# Reviewing a minibinder for chemotaxis protein CheW

The target was chemotaxis protein CheW.

Target sequence: MELVGFRLEGEEFGVPIRDVREIIRMQEVTRVPHAPDFVEGVINLRGQIVPIIDLRRRLGMSPKESDRDTRIVIVELDGELAGFVVDSVTEVLRVLEDQIEPPPDMVVKQDYITGVGKLEDRLLILLDLCKVLSKEEQGKRRMVEEGEASEGLEVPKAPEEELCRMDRS

Starting binder sequence: GNYRVRNKSSEPVSREEIKRMIKQFLDLPPSASDEELFDALDEALEREGGELDVFVFSPVRGRYFYFEIEPQ

The predicted pose of the binder on its target:
Amino acid sequence: MELVGFRLEGEEFGVPIRDVREIIRMQEVTRVPHAPDFVEGVINLRGQIVPIIDLRRRLGMSPKESDRDTRIVIVELDGELAGFVVDSVTEVLRVLEDQIEPPPDMVVKQDYITGVGKLEDRLLILLDLCKVLSKEEQGKRRMVEEGEASEGLEVPKAPEEELCRMDRS
Amino acid sequence: GNYRVRNKSSEPVSREEIKRMIKQFLDLPPSASDEELFDALDEALEREGGELDVFVFSPVRGRYFYFEIEPQ
Repeated sequence: MELVGFRLEGEEFGVPIRDVREIIRMQEVTRVPHAPDFVEGVINLRGQIVPIIDLRRRLGMSPKESDRDTRIVIVELDGELAGFVVDSVTEVLRVLEDQIEPPPDMVVKQDYITGVGKLEDRLLILLDLCKVLSKEEQGKRRMVEEGEASEGLEVPKAPEEELCRMDRS
Repeated sequence: GNYRVRNKSSEPVSREEIKRMIKQFLDLPPSASDEELFDALDEALEREGGELDVFVFSPVRGRYFYFEIEPQ
């Protein structure tokens, strides 16, 4: 499996290289009013408007100011381009299938993590950027305030007749 | 001038391979001379503020490569 490796904070991540179209330097981004806080804005890439995602914020990490190592990884997902801001691009590499382990049980609920690559000198956290983008509900919907009902949607489970409760969540 | 090329591709590449891939990235024909290549590279570096990221698929090697290039 070929990957583009990049760093966020002290962690290294990998994404499938076939999704990557370009790697460019950080540039000024046009902000979009009322966009989610993890959306930096948009850029004009040769006539195409490309949304730029602050990957640190999307993954719940502390924000970081851009520096000389900051890169935007331009990917194509379902026929559309998106850019992901990363602290640095580490390398383009191959990881053998026997070097990839499934994600630990505690991260199973993080469906955008697809595995862990074990290299001789480091670990890579493998990401599915499609799933990273499609995780719209970042809010902790779980935190239920006593006395405040979350009208948030929830999954319709097979057995339940407690309709009022369905948005406790 | 001279250029510093950081190979971030986990495989060694020869100087001639790097030139070939940079020509490809800059949309130069493979037959472009070294002078044509370095002139185009200087223009690209100037346009990009002194550093250039080259991400290309090499048909000869059958894989992607990534270089960070700057003048020395």

Nothing was measured in a lab; both the structures and the effects of mutations were predicted by computation.

## Around target Ile17, Ile23 and Val92

The first variant changed binder Val13 to Ala, Glu48 to Gln and Tyr64 to Ser, and it ranked higher than the starting design. Gln48 made a backbone hydrogen bond with target Arg25, which the glutamate had only grazed. Ser64 still lay against target Ile17, suggesting that a large ring was unnecessary there, while position 13 had no stable contact before or after. The binder also shifted, and its Ser10 now paired backbone to backbone with target Val92. No single mutation could be credited, and all three were carried forward in the current lead.

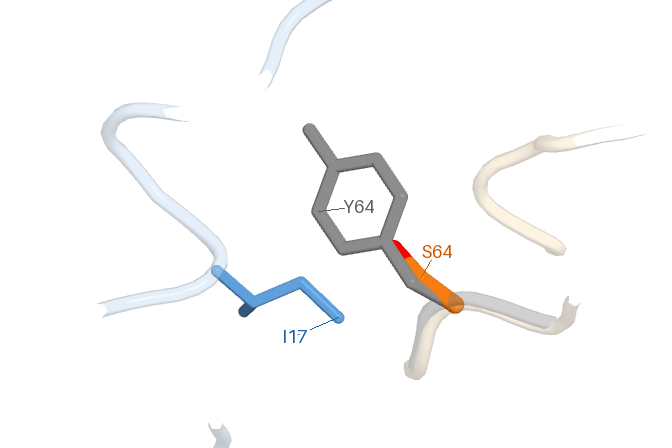
Binder Tyr64 to Ser is shown beside target Ile17, with the old binder laid onto the new pose, the old side chain gray, the new one orange and the target blue. Each close-up shows one of several predicted models, with close polar atoms joined by dashes; some don't hold up in repeat predictions, and the text doesn't count them.

Binder Leu28 to Pro, Ser64 to Asn and Tyr66 to Ser made predicted binding far weaker. The variant could not be placed reliably on the target. In the current lead, Tyr66 rested on target Ile23, Val89 and Val92 and hydrogen-bonded to target Arg71. Serine probably could not cover that hydrophobic patch, though the other mutations may have contributed.

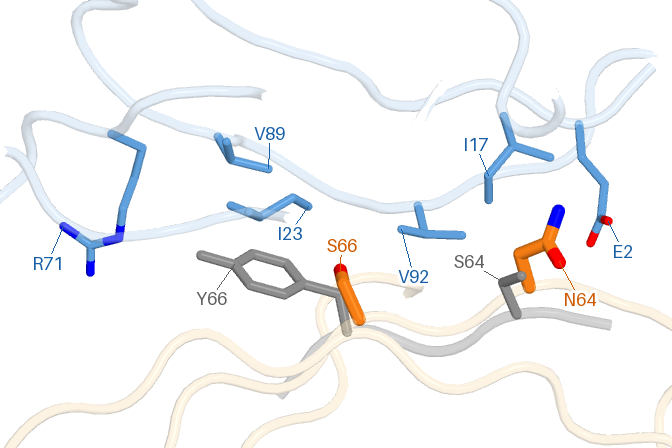
Binder Ser64 to Asn and Tyr66 to Ser are overlaid on the earlier pose, near target Ile17, Ile23, Arg71, Val89 and Val92.

A variant with binder Ser10 to Leu, Leu28 to Gln and Arg63 to Thr ranked lower than the current lead. Leu10 touched target Glu2, Val92, Leu93 and Arg94 but gave up the backbone pairing with Val92. Binder Phe55 and Tyr66 also left that valine, and Tyr66 lost its bond to target Arg71. These losses apparently outweighed Thr63 exchanging a likely repulsion from target Arg94 for a hydrogen bond to target Glu2. Position 28 had no lasting contact either way.

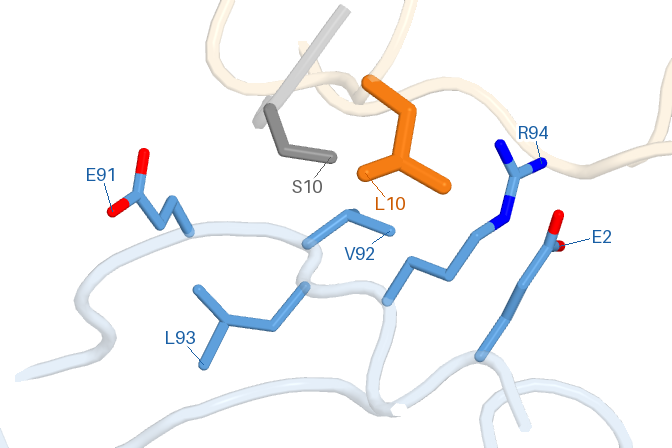
Binder Ser10 to Leu is shown with target Glu2, Val92, Leu93 and Arg94.

Together, binder Asp27 to Gln, Phe55 to Val and Glu68 to Arg were expected to reduce affinity. Val55 still reached target Ile17, Val20 and Ile23, but missed target Val4, Arg21 and Val92, which the ring had also covered. Gln27 lost a salt bridge to target Arg168, and the charge reversal at binder position 68 put a like charge beside target Arg71, its former salt-bridge partner. Any of these could have caused the drop.

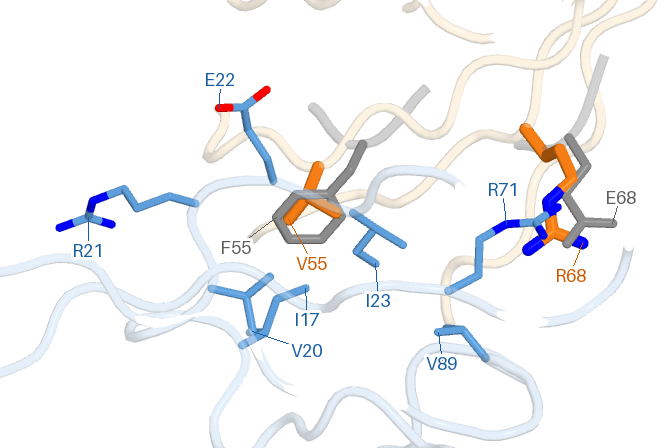
Binder Phe55 to Val and Glu68 to Arg appear with target Ile17, Val20, Ile23 and Arg71.

With binder Leu28 to Lys, Phe55 to His and Ser64 to Gly, predicted binding was reduced. The binder moved, and His55 touched only target Glu22, suggesting that a polar ring suited the hydrophobic patch poorly. Gly64 made a backbone hydrogen bond with target Glu2, but binder Tyr66 lost target Arg71 and Val92. Lys28 found no stable partner.

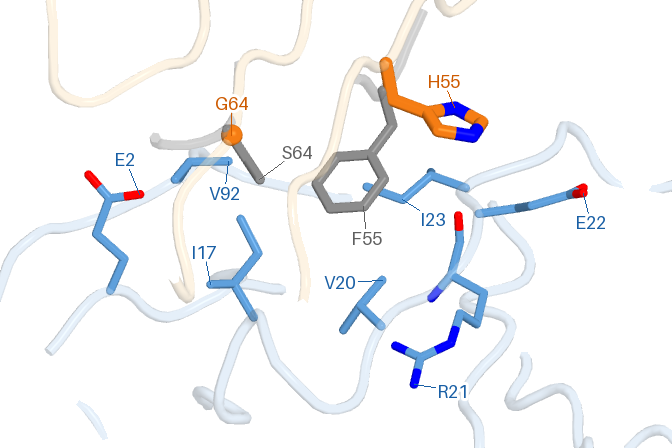
Binder Phe55 to His and Ser64 to Gly are drawn with target Glu2, Ile17, Glu22, Ile23 and Val92.

The next variant combined binder Val5 to Ile, Lys8 to Leu and Tyr66 to Phe, and ranked far lower. No dependable binding arrangement emerged. In the current lead, Val5 had no stable target contact, whereas Lys8 hydrogen-bonded to the backbone of target Val89 and Val92. Losing the lysine's amine or the tyrosine's hydroxyl was a plausible cause.

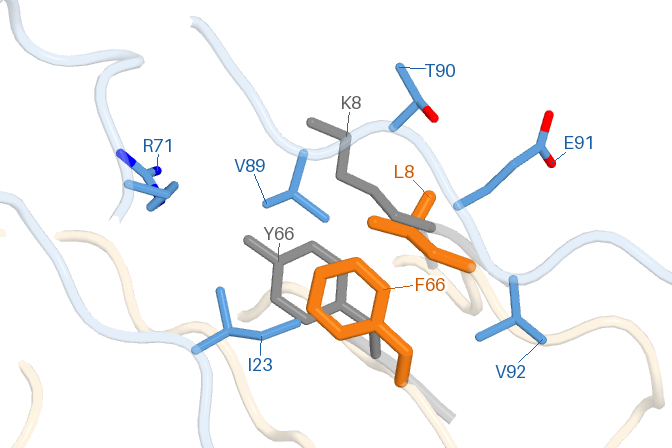
Binder Lys8 to Leu and Tyr66 to Phe are shown near target Ile23, Arg71, Val89 and Val92.

Changing binder Asp27 to Glu, Phe55 to Leu and Tyr66 to Gln greatly reduced predicted binding. The binder's position became uncertain, perhaps because both aromatic rings on target Ile23 and Val92 were gone. The first variant remained the current lead.

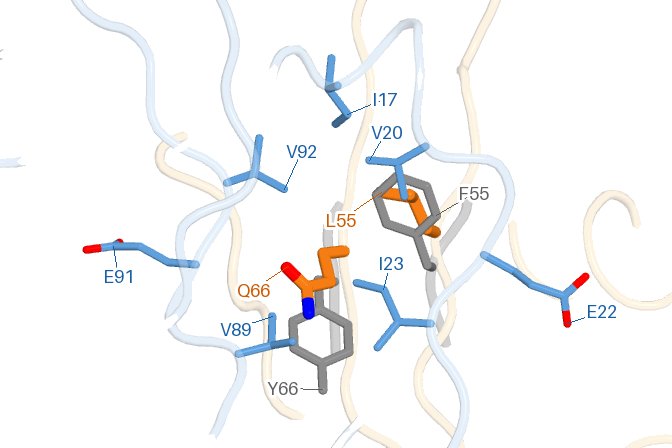
Binder Phe55 to Leu and Tyr66 to Gln appear beside target Ile17, Val20, Ile23, Val89 and Val92.

## The binder's strands and neighbouring positions

Binder Arg4 to Leu, Pro12 to Lys and Leu37 to Phe improved predicted binding. None of the old residues had held a stable contact, but in a shifted pose Leu4 met target Leu163, Lys12 met target Glu162 and Phe37 met target Met166. Binder Tyr3 also paired its backbone with that methionine. The added hydrophobic surface may have helped the binder's first strand settle along the target's C-terminal strand, although no mutation was tested alone. This variant became the current lead.

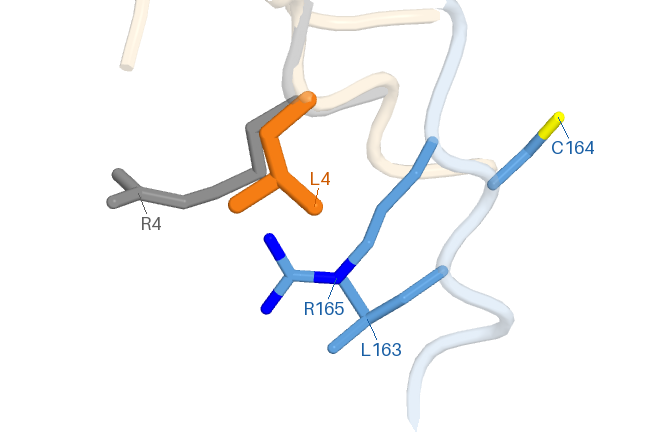
Binder Arg4 to Leu is shown with target Leu163, Cys164 and Arg165, with the old binder superimposed on the new pose.

On its own, binder Asp53 to Pro was expected to enhance affinity. The aspartate, in the second strand, had formed a salt bridge with target Arg71. Proline stayed against that arginine and also reached target Ile23, Ile24 and Arg25, while binder Glu51 traded its salt bridge with Arg25 for one with Arg71. A compact nonpolar residue seemed to fit better here, with a neighbour supplying the charge. Pro53 joined the current lead.

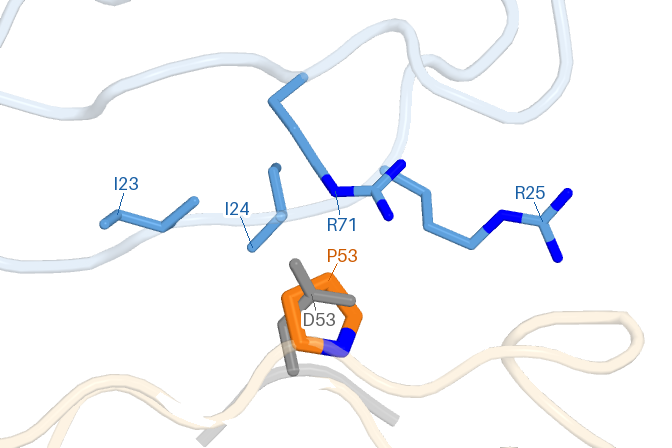
Binder Asp53 to Pro is drawn among target Ile23, Ile24, Arg25 and Arg71.

Binder Ser10 to Lys, also alone, ranked lower. Lysine kept both the backbone pairing with target Val92 and the contact with target Leu93, so the contacts did not explain the result.

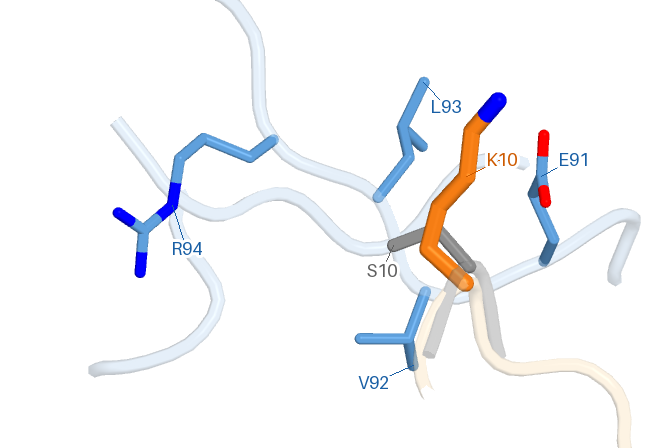
Binder Ser10 to Lys appears with target Glu91, Val92, Leu93 and Arg94.

After the single binder mutation Tyr66 to Phe, predicted binding was far weaker. Removing just the hydroxyl left no reliable model of the complex, which suggested that its absence had also hurt the earlier variants at this position. Its hydrogen bond to target Arg71 was probably only part of the reason, since other variants lost that bond with milder effects.

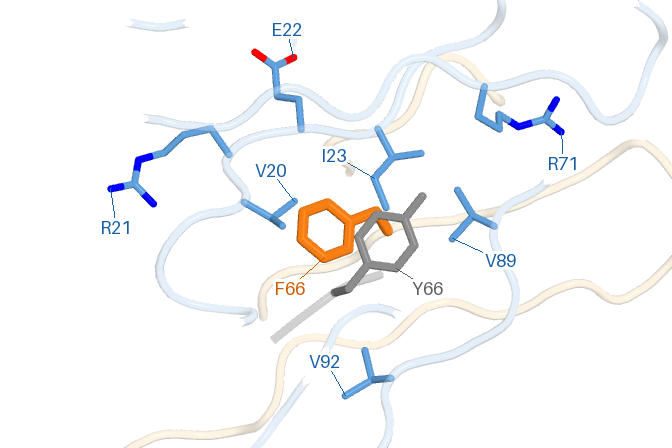
Binder Tyr66 to Phe is shown against target Ile23, Arg71, Val89 and Val92.

## The target's arginines and C-terminal strand

Binder Asn2 to Ser, Asn7 to Asp and Glu70 to Asp reduced predicted binding. Ser2 gained hydrogen bonds to target Arg165 and Asp167, and the salt bridge from position 70 moved from target Arg68 to target Arg25. Asp7 kept only its backbone pairing with target Glu162, possibly because the two acids repelled each other. Binder Tyr3 and Leu4 also lost their packing against target Met166 and Leu163, pointing to a looser fit between the strands.

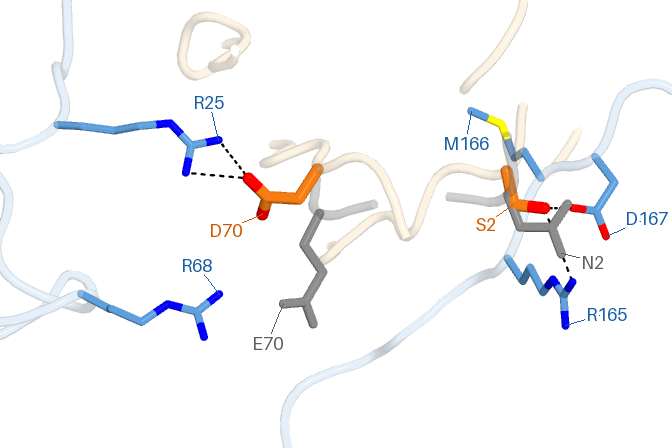
Binder Asn2 to Ser and Glu70 to Asp are drawn with target Arg25, Arg68, Arg165 and Asp167.

Mutating binder Glu51 to His was expected to reduce affinity. Histidine touched target Arg25 and hydrogen-bonded to target Arg71, but the salt bridges to target Arg68 and Arg71 disappeared, as did binder Tyr66's hydrogen bond. This loop position appeared to favor a negative charge, despite target Asp69 nearby.

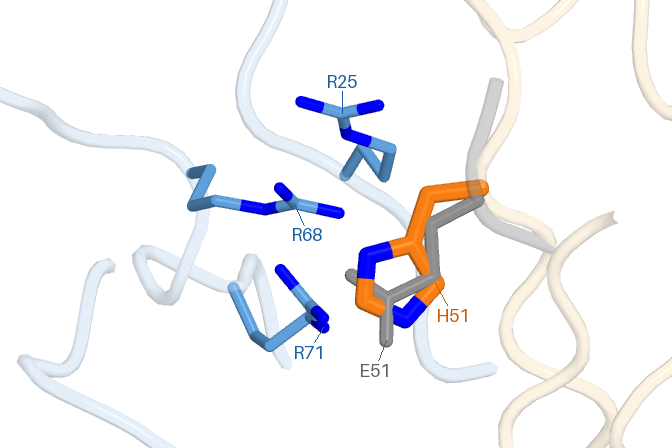
Binder Glu51 to His is shown among target Arg25, Arg68 and Arg71.

A variant carrying binder Leu4 to Trp, Lys8 to Phe and Gln72 to Ala ranked far lower. Its placement was too uncertain to assign contacts. Phenylalanine could not have reproduced Lys8's salt bridge to target Glu161 or its side-chain bond to target Val89, and tryptophan may have been too bulky beside target Leu163. Gln72 had only brushed target Arg165.

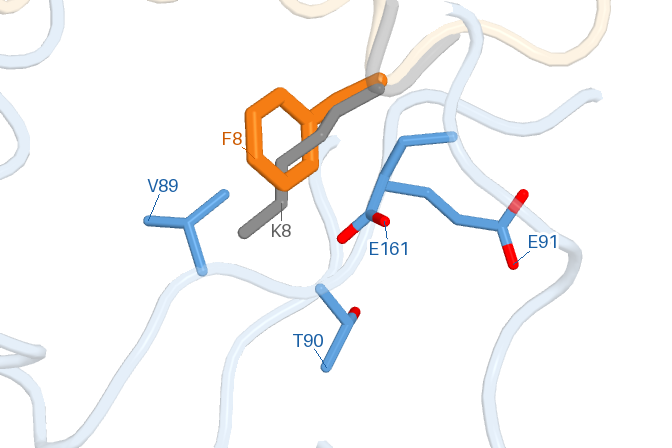
Binder Lys8 to Phe appears near target Val89, Thr90, Glu91 and Glu161.

With binder Asn7 to Gln, Phe37 to Asp and Phe38 to Leu, predicted binding was much weaker. None of the new residues kept a stable contact. Asn7 had bonded to target Glu162, both phenylalanines had covered target Met166, and Phe38 had also reached target Asp167 and Arg168. An acid probably suited the methionine poorly, though its effect was not isolated. The current lead stayed unchanged.

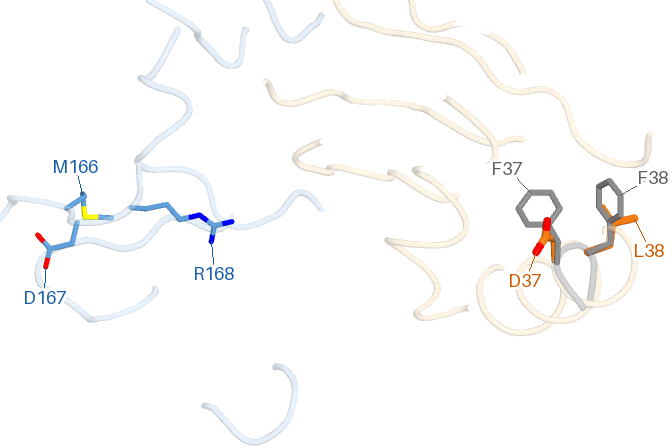
Binder Phe37 to Asp and Phe38 to Leu are shown with target Met166, Asp167 and Arg168.

## The whole interface

The best design carried Arg4 to Leu, Pro12 to Lys, Val13 to Ala, Leu37 to Phe, Glu48 to Gln, Asp53 to Pro and Tyr64 to Ser. It ranked far higher than the start, and its interface was predicted with confidence.

Final binder sequence: GNYLVRNKSSEKASREEIKRMIKQFLDLPPSASDEEFFDALDEALERQGGELPVFVFSPVRGRSFYFEIEPQ

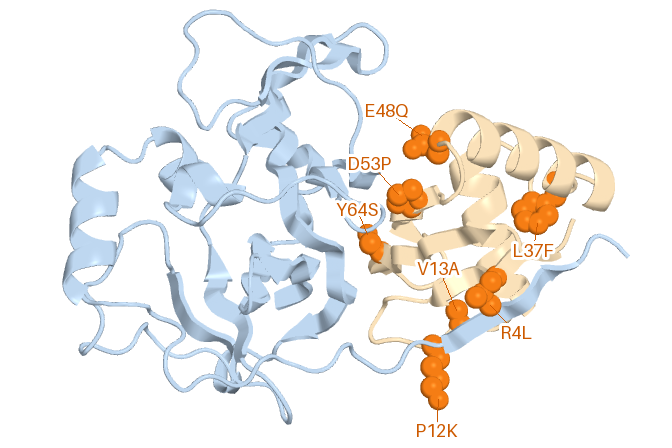
The whole final complex shows the target in pale blue and the binder in pale orange, with side chains that differ from the start as orange spheres.

The predictions favored a binder that held two regions of CheW. On the hydrophobic patch around target Ile23 and Val92, they favored a large nonpolar ring at binder position 55, tyrosine with its hydroxyl at 66 and a compact proline at 53. Acids at binder positions 51, 68 and 70 complemented target Arg68 and Arg71, while binder Lys8 and a small Ser10 paired with the backbone of target Val92.

Along target Glu162 to Met166, the predictions favored backbone pairing through binder Tyr3, Val5 and a neutral Asn7, with binder Leu4 against target Leu163 and binder Phe37 and Phe38 over target Met166.

The clearest mutations to avoid, each modelled alone, were binder Tyr66 to Phe, Glu51 to His and Ser10 to Lys. Combined mutations gave less certain warnings against smaller or polar residues at binder positions 37, 38 and 55, hydrophobic residues at 8 and a positive charge at 68.